The target was the beta subunit of sulfite reductase, possibly a single domain of it: MFRHVVLFRVRDDVADPDVSAALASLQAVGECPGILSWDIALSLDTRKGRMIVEDGTFVDRAAFDEWRVSDAHRAVGERMARISDWWVGDWERT

The starting antibody Fv, numbered sequentially along each chain, was: VH: QVQLVQSGAEVKKPGASVKVSCKASGYTFTSADINWVRQAPGQGLEWMGEIITVLNIKYYDEKFQGRVTMTRDTSISTAYMELSRLRSDDTAVYYCARGPVSPEDRMEYWGQGTTVTVSS VL: DIQMTQSPSFLSASVGDRVTITCRASQSVRDNLAWYQQKPEKAPKRLIYKASNLDSGVPSRFSGSGSGTEFTLTISSLQPEDFATYYCQQYSFSTSTFGQGTKLEIK

Folding the sequences together gives this model.
């Protein structure tokens, strides 16, 4: 299995309706063959600002690679770039 | 060559609906969103909404919420905008435009415009 | 919605002049702002994206600056073909808004 976790730090000046739109868009991009689980949530810890957690499990590395270059991923990624910075953690689970 | 070709001019009565089509060619239709923008005679540009074509996600300006419906058919690379309960102040040229695909998308493409006239 | 206010609404200038058009947002849009030129009976043409990036094929006399809530479009030496109406557009979030426009007439 391939594990994909992202922490998005939303800019302080982004309004709450746009954070809600971002959560919905991130949920939509996980409706993809080859994804075993997909969780999008606002972090309860706000010490570094508002954080959106993207927690995905892909069936394998090939499924992740295909998803990462998809039109859906590009569309949502471009919108996330308007409102946030992010850090990615990817690893294979034995 | 990227092209957006819109349906022809329409004349409507108040209370009717209009549906404008926008057929895309020269690029992968799902790689970009489609925006709808109108311009009344002698007036400025007015953003109506957009559709994220790959995900079928729609965002509408609040002025049009409840009257506008944006759809698409990916099998024929075509986007649609339908405006209902037309009034005389809906008389305008309606444009579709391909929005940015990435932060580095330096090209934007517009349809030729569709004139919609609403009169008694 | 984010409101976009342009000034001036109307500008008359001579060939060779430097002109500046301003755009103010009701809340921060960071650098998610574009500038458009529209000539009579034509679709708009984007000149600048992300506040300061010149689109391909746009003359270097056009430049954009600003971030957050205040933005400017500058034409460093006005040419006869620059007679047009200019619009700013914010696209920072799930909605987009055009300014009301600035009509530039050449004396």
């Amino acid at each position: 299995m391939f594990r994909h976790v992202v922490l998005f730090r939303v800019r302080d000046d982004v309004a709450d309706p746009d954070v809600s739109a971002a959560l919905a868009s991130l949920q939509a991009v996980g409706e993809c063959p080859g994804i075993l689980s997909w969780d999008i949530a606002l972090s309860l810890d706000t010490r570094k600002g508002r954080m959106i957690v993207e927690d995905g499990t892909f069936v394998d590395r090939a499924a992740f690679d295909e998803w990462r270059v998809s039109d859906a991923h590009r569309a949502v990624g471009e919108r996330m770039a308007r409102i946030s910075d992010w850090w990615v953690g990817d690893w294979e689970r034995t | 060559q990227v092209q957006l070709v819109q349906s022809g001019a329409e004349v409507k009565k108040p209370g009717a609906s209009v549906k404008v089509s926008c057929k895309a060619s020269g690029y992968t239709f799902t790689s970009a969103d489609i925006n709808w923008v109108r311009q009344a005679p002698g007036q400025g540009l007015e953003w109506m909404g957009e559709i994220i074509t790959v995900l079928n996600i729609k965002y509408y300006d609040e002025k049009f919420q409840g009257r506008v419906t944006m759809t698409r058919d990916t099998s024929i690379s075509t986007a649609y905008m339908e405006l209902s309960r037309l009034r005389s102040d809906d008389t305008a040229v309606y444009y579709c435009a391909r929005g940015p695909v990435s932060p580095e998308d330096r090209m934007e493409y517009w349809g030729q415009g569709t004139t919609v006239t609403v009169s008694s | 919605d984010i409101q976009m206010t342009q000034s001036p609404s109307f500008l008359s200038a001579s060939v060779g002049d430097r002109v500046t058009i301003t755009c103010r947002a009701s809340q921060s849009v960071r650098d998610n702002l574009a500038w458009y030129q529209q000539k009579p009976e034509k679709a708009p043409k984007r000149l600048i994206y992300k506040a300061s990036n010149l689109d391909s094929g746009v003359p270097s006399r056009f430049s954009g600056s600003g971030s957050g809530t205040e933005f400017t479009l500058t034409i460093s030496s006005l040419q006869p073909e620059d007679f047009a109406t200019y619009y700013c557009q914010q696209y920072s979030f799930s909605t987009s808004t055009f300014g009301q426009g600035t009509k530039l007439e050449i004396k």

All structures and outcomes here were computed rather than measured, and real binding may differ.

The first mutant, with valine in place of heavy Leu55, was predicted to weaken binding greatly. Leucine had rested against target Ala28 and Ala72, whereas the mutant could not be placed reliably on the target. The shorter, beta-branched valine may have fallen short of this small nonpolar patch. The starting design remained the incumbent, meaning the best design so far and the basis for the next mutant.

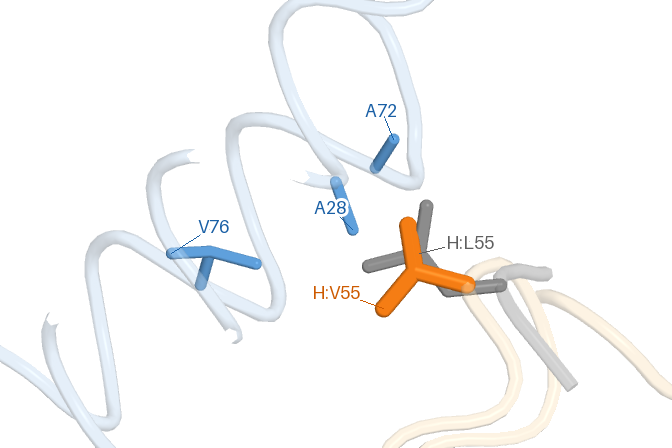
Valine (orange) in place of heavy Leu55 (gray), with target Ala28, Ala72 and Val76 in blue. These views use one predicted model apiece and draw its polar contacts as dashes; the description keeps to bonds found in a majority of the models.

With glutamate in place of heavy Ile52, computed binding went down sharply. Isoleucine had packed against target Arg79, and no dependable arrangement emerged for the mutant. Glutamate can pair with arginine, but heavy Asp33 and Glu50 already did so, and another acid probably crowded like charges while removing nonpolar support.

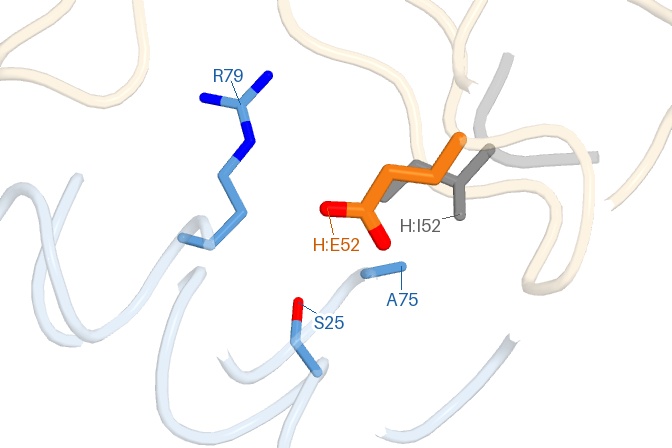
Glutamate in place of heavy Ile52, with target Ser25, Ala75 and Arg79.

Aspartate in place of heavy Pro103, together with isoleucine in place of light Phe93, was disfavored by the calculation. Neither residue at heavy 103 touched the target consistently. Isoleucine kept phenylalanine's packing against target Asp18 and Ile83 and its backbone hydrogen bond to Arg79, and added packing against Ala21, Ala22 and Arg79. Heavy Val101 also gained a backbone hydrogen bond to target Arg74. These contacts did not explain the loss, and either substitution could have caused it.

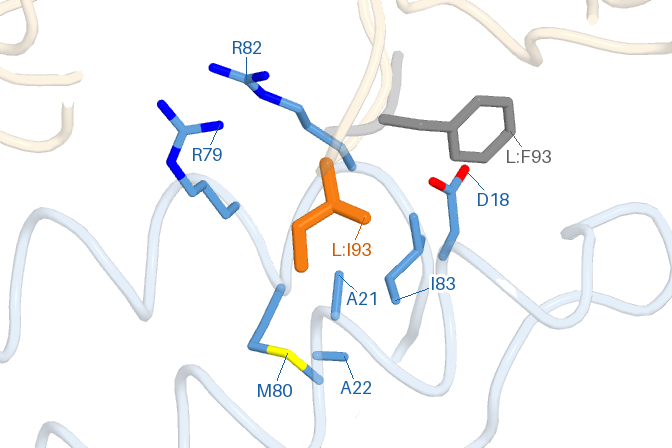
Isoleucine in place of light Phe93, with target Asp18, Ala21, Ala22, Arg79 and Ile83.

Tyrosine in place of heavy Ser102 was predicted to diminish binding. Serine had only grazed target Glu78, while tyrosine lay against both Arg74 and Glu78. Covering charged residues with a ring may have cost more in lost hydration than the packing returned.

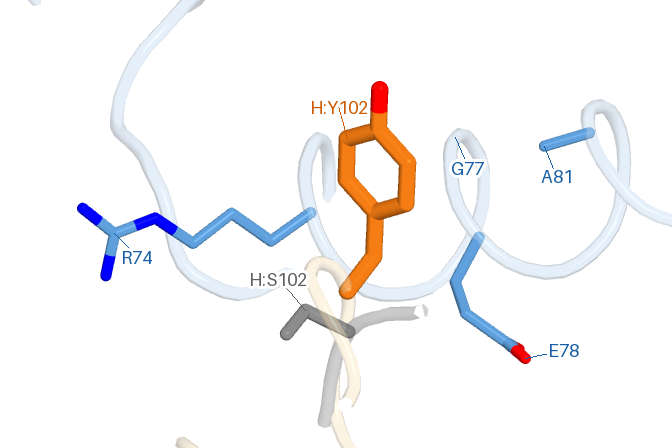
Tyrosine in place of heavy Ser102, with target Arg74 and Glu78.

A mutant with leucine in place of light Tyr91 and tyrosine in place of light Phe93 lowered computed binding. Light 91 kept its backbone hydrogen bond to target Arg82. The new tyrosine gave up phenylalanine's contacts with target Asp18, Arg79 and Ile83, hydrogen bonding instead to Asp13 and, through the backbone, to Arg82. Its hydroxyl may have drawn the ring out of position, although this pair alone could not assign the loss.

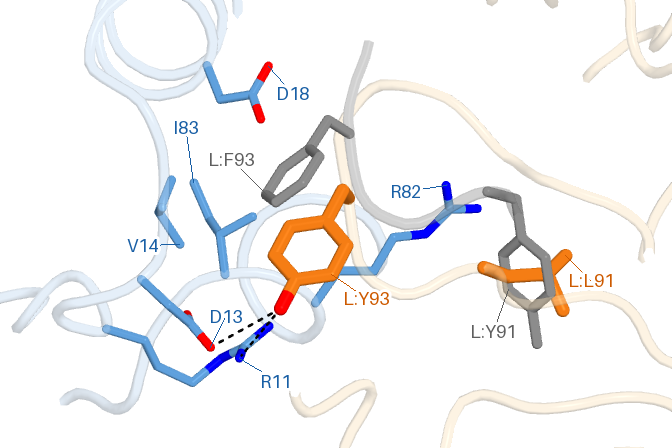
Leucine in place of light Tyr91 and tyrosine in place of light Phe93, with target Asp13, Asp18, Arg82 and Ile83.

Asparagine in place of heavy Leu55 was strongly disfavored by the calculation. The packing against target Ala28 and Ala72 gave way to a complex too uncertain to interpret. Asparagine is close to leucine in size but polar, so this result and the valine result suggested a need for both reach and hydrophobicity.

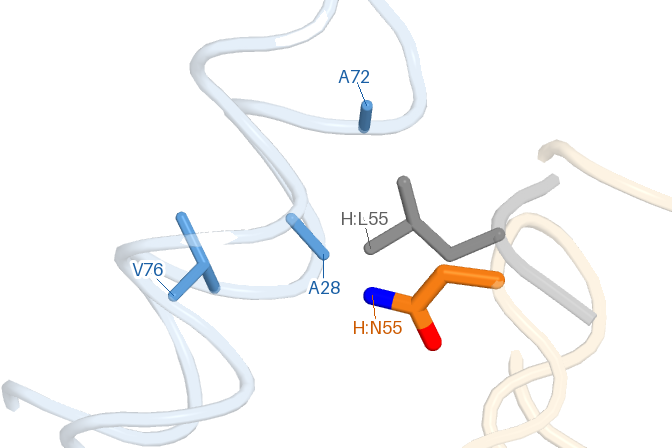
Asparagine in place of heavy Leu55, with target Ala28, Ala72 and Val76.

Valine in place of heavy Leu55, now with lysine in place of light Ser94, was predicted to weaken binding severely. The incumbent had used that leucine to cover target Ala28 and Ala72 and that serine to hydrogen bond to target Asp18. The mutant had no trustworthy placement. Since valine alone had caused a large drop, lysine's own effect remained unknown.

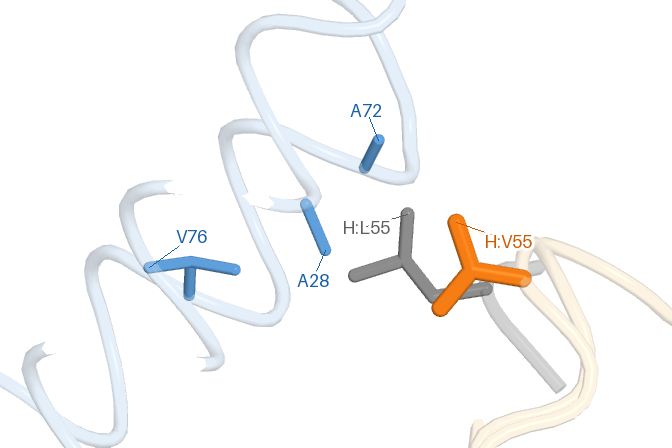
Valine in place of heavy Leu55, overlaid on the earlier design's pose, with target Ala28, Ala72 and Val76.

With histidine in place of light Phe93, computed binding went down. Histidine leaned on target Val14, abandoning phenylalanine's packing against Asp18 and Ile83 and its backbone hydrogen bond to Arg79. Elsewhere, heavy Asp33 came close to another negative charge, target Glu78. The smaller, more polar ring may have been a poor match for the surface around target Ile83, allowing the interface to shift.

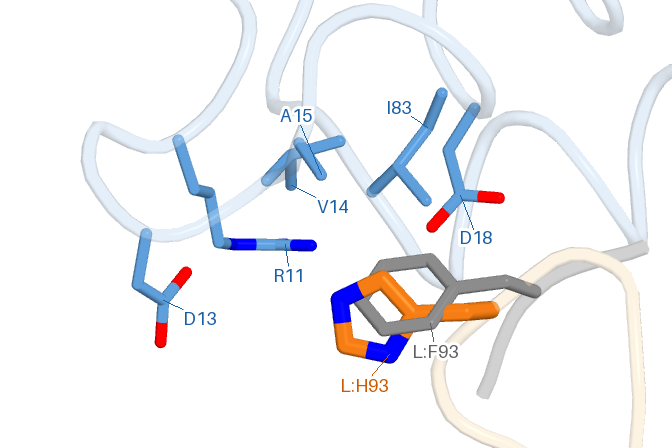
Histidine in place of light Phe93, with target Val14, Asp18 and Ile83.

Serine in place of light Arg30, with alanine in place of light Ser96, was predicted to boost binding greatly, and this mutant became the incumbent. Arginine had packed against target Arg11, bringing two positive charges together, whereas serine kept the contact without the charge. Light 96 had no lasting contact before or after. Relief of repulsion was a plausible explanation, but neither substitution was tested alone.

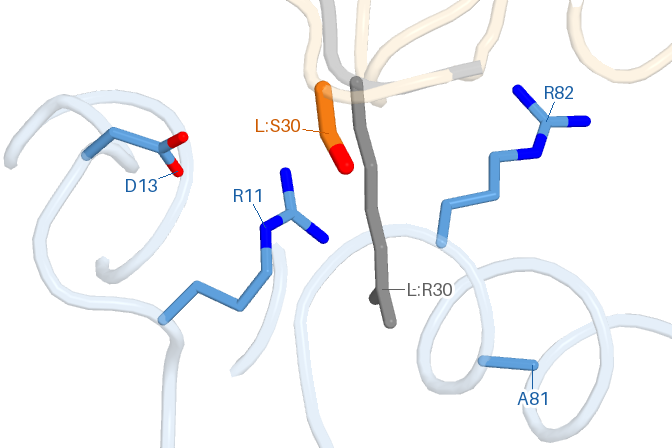
Serine in place of light Arg30, with target Arg11, Asp13 and Arg82.

Asparagine in place of light Phe93 was heavily disfavored by the calculation. In the new incumbent, phenylalanine lay against target Asp18, Ala21, Ala22, Arg79 and Ile83 and made a backbone hydrogen bond to Arg79. Asparagine retained only the contact with Asp18. Heavy Asp33 lost its salt bridge to target Arg79, and light Ser28 lost its hold on target Asp13. New salt bridges joined heavy Glu50 to target Arg82 and heavy Arg106 to target Glu78, and light Ser94 gained a backbone hydrogen bond to target Arg79, but these did not compensate. Such widespread changes suggested that the nonpolar ring had helped hold both chains in register.

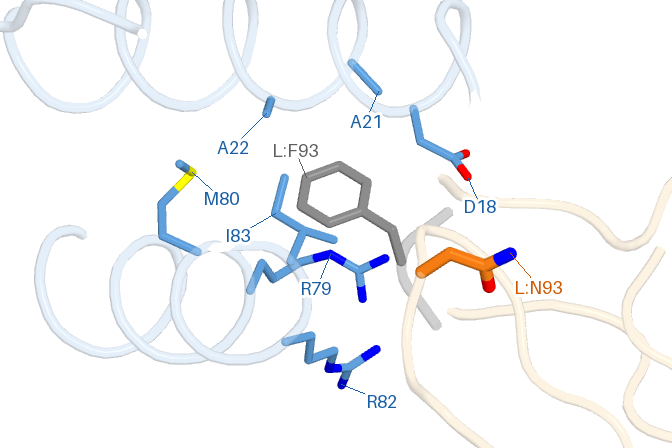
Asparagine in place of light Phe93, with target Asp18, Ala21, Ala22, Arg79 and Ile83.

A mutant carrying leucine in place of heavy Ile52 and tyrosine in place of light Ser30 was predicted to diminish binding. Leucine rested on target Arg79 as isoleucine had. Tyrosine kept serine's contact with target Arg11 and added a hydrogen bond to the backbone of Asp12, but light Ser28 lost its hydrogen bond to target Asp13. The bulky ring may have disturbed its own loop, though the two substitutions were not separated here.

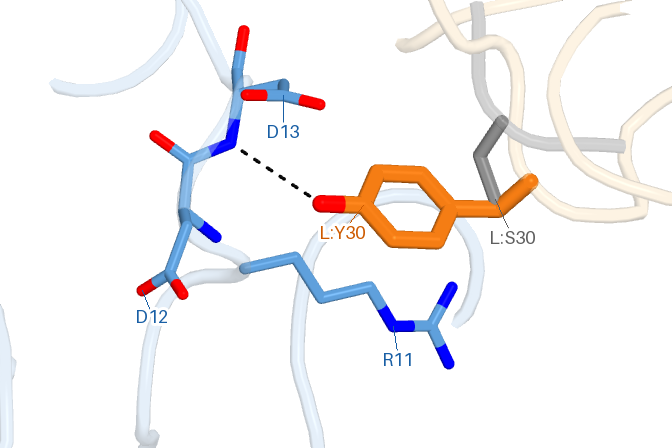
Tyrosine in place of light Ser30, with target Arg11, Asp12 and Asp13.

Leucine in place of light Tyr91, this time alone, was predicted to strengthen binding and was carried forward in the incumbent. Tyrosine had both packed against target Arg82 and made a backbone hydrogen bond to it, while leucine kept only the packing. Neighboring light Ser92 picked up a backbone hydrogen bond to target Arg82 and a hydrogen bond to Asp18, and heavy Val101 gained a backbone hydrogen bond to target Arg74. The smaller side chain may have let the loop settle more comfortably. The result also pointed to tyrosine at light 93 as the likelier liability in the earlier pair, although the incumbent had changed in between.

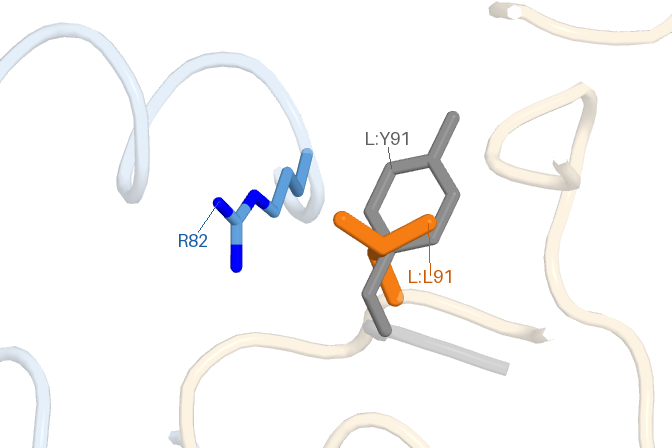
Leucine in place of light Tyr91, with target Arg82.

Lysine in place of heavy Met107 left computed binding essentially unchanged and was not kept. Neither side chain made a persistent contact with the target, which probably explained why the added charge was tolerated. Light Ser92 lost its hydrogen bond to target Asp18 at no evident cost, suggesting that this bond contributed little by itself.

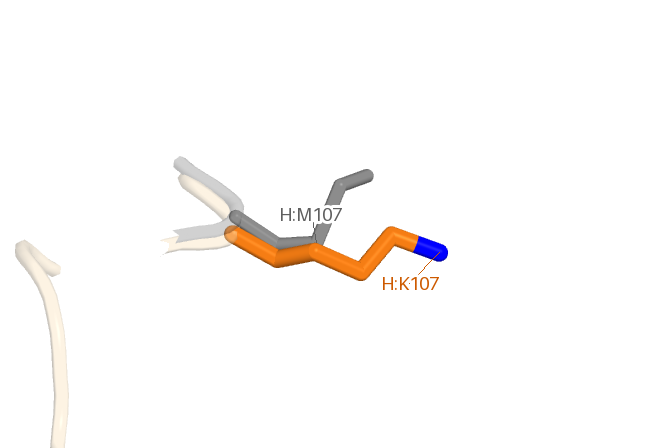
Lysine in place of heavy Met107, with no target residue near enough to be drawn.

With serine in place of light Asn32, computed binding fell. Asparagine had packed against target Arg82 and hydrogen bonded to its backbone, whereas serine only brushed that residue. Both side chains are polar, but serine was probably too short to span the gap.

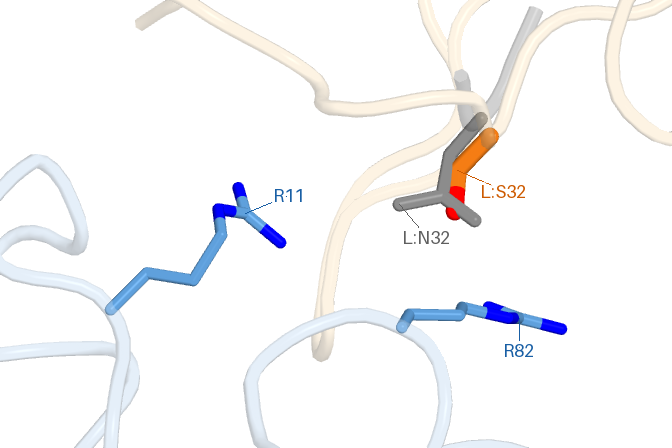
Serine in place of light Asn32, with target Arg11 and Arg82.

Threonine in place of heavy Val101 was neither favored nor disfavored by the calculation, so the incumbent stood. The backbone hydrogen bond to target Arg74 survived, while light Ser92 again lost its bond to target Asp18. Threonine has nearly the shape of valine, and a contact made through the backbone was presumably insensitive to exchanging a methyl group for a hydroxyl.

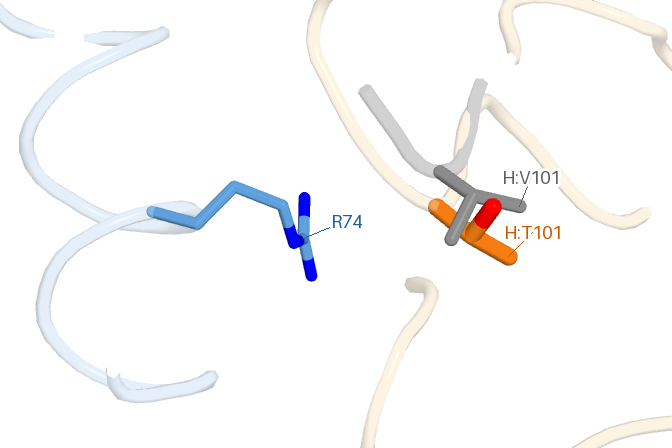
Threonine in place of heavy Val101, with target Arg74.

Combining leucine in place of heavy Ile52 with threonine in place of heavy Val101 made little difference to predicted binding, and neither was retained. Leucine preserved the packing against target Arg79, while threonine lost the backbone hydrogen bond to target Arg74 and merely skimmed that residue. Heavy 52 therefore seemed to accept another aliphatic side chain of the same size, in contrast to glutamate. This also made tyrosine at light 30 the likelier cause of the earlier loss in which this leucine took part.

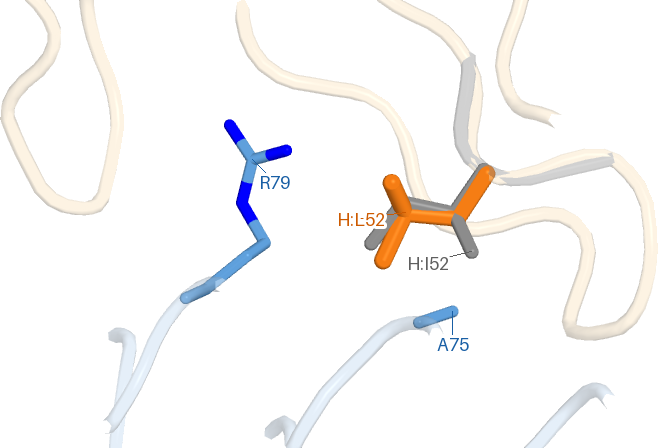
Leucine in place of heavy Ile52, with target Ala75 and Arg79.

Aspartate in place of heavy Ser31, together with valine in place of heavy Pro100, was predicted to weaken binding greatly. Aspartate kept serine's backbone hydrogen bond to target Arg74 but set a negative charge beside target Asp71. Proline had lightly touched target Arg74 and Glu78, and valine made no consistent contact. Heavy Thr30 also lost its hydrogen bond to target Asp71, and heavy Leu55 came away from target Ala28. Charge repulsion, the loss of proline's constraint on its loop, or both could have been responsible.

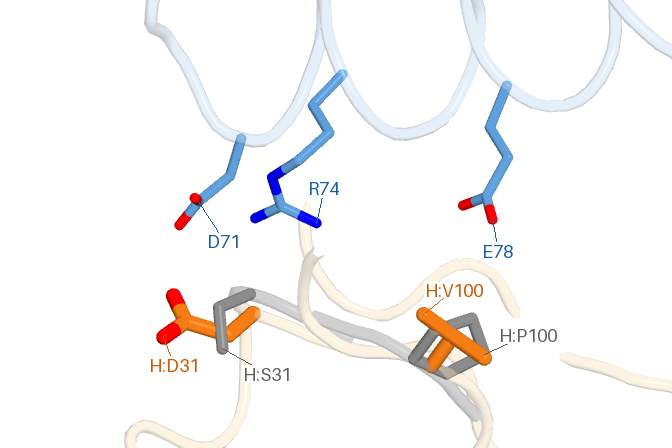
Aspartate in place of heavy Ser31 and valine in place of heavy Pro100, with target Asp71, Arg74 and Glu78.

The best design overall had an unchanged heavy chain and carried serine in place of light Arg30, leucine in place of light Tyr91 and alanine in place of light Ser96. The calculation favored it by a wide margin over the start, and its interface was predicted with confidence.

Its sequence was: VH: QVQLVQSGAEVKKPGASVKVSCKASGYTFTSADINWVRQAPGQGLEWMGEIITVLNIKYYDEKFQGRVTMTRDTSISTAYMELSRLRSDDTAVYYCARGPVSPEDRMEYWGQGTTVTVSS VL: DIQMTQSPSFLSASVGDRVTITCRASQSVSDNLAWYQQKPEKAPKRLIYKASNLDSGVPSRFSGSGSGTEFTLTISSLQPEDFATYYCQQLSFSTATFGQGTKLEIK

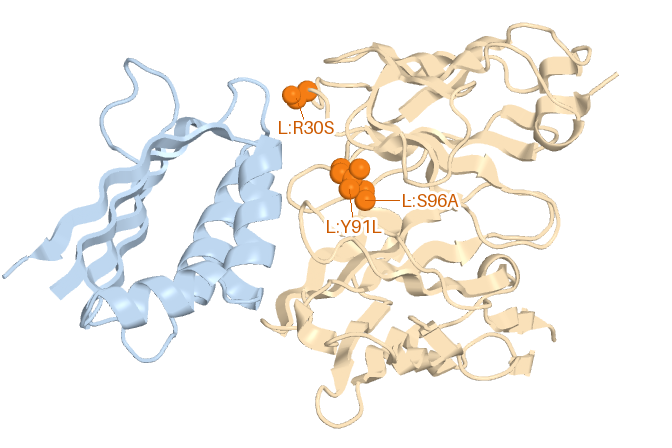
The whole final complex, with the target in pale blue, the binder in pale orange and the side chains that differ from the start as orange spheres.

Against this target, the predictions favored nonpolar anchors set among well-matched polar contacts. Heavy 55 did best with leucine, long and hydrophobic enough to cover target Ala28 and Ala72. Light 93 did best with phenylalanine, which in the final design touched target Asp18, Ala21, Ala22, Ser25, Arg79, Met80 and Ile83. Target Arg79 was held by the acids at heavy 33 and 50, with an aliphatic residue preferred beside them at heavy 52. Around target Arg82, the calculation preferred leucine to tyrosine at light 91 and the reach of asparagine at light 32. A small, neutral residue at light 30 appeared to suit target Arg11, although that evidence came from paired substitutions.

The predictions disfavored shortening heavy 55 or light 32, making either anchor polar, and placing an acid at heavy 52 or tyrosine at heavy 102. Like charges beside target Arg11 or Asp71 also accompanied poorer designs. Heavy 101 and 107 tolerated the substitutions tried without benefit, and added contacts alone were no assurance of stronger computed binding.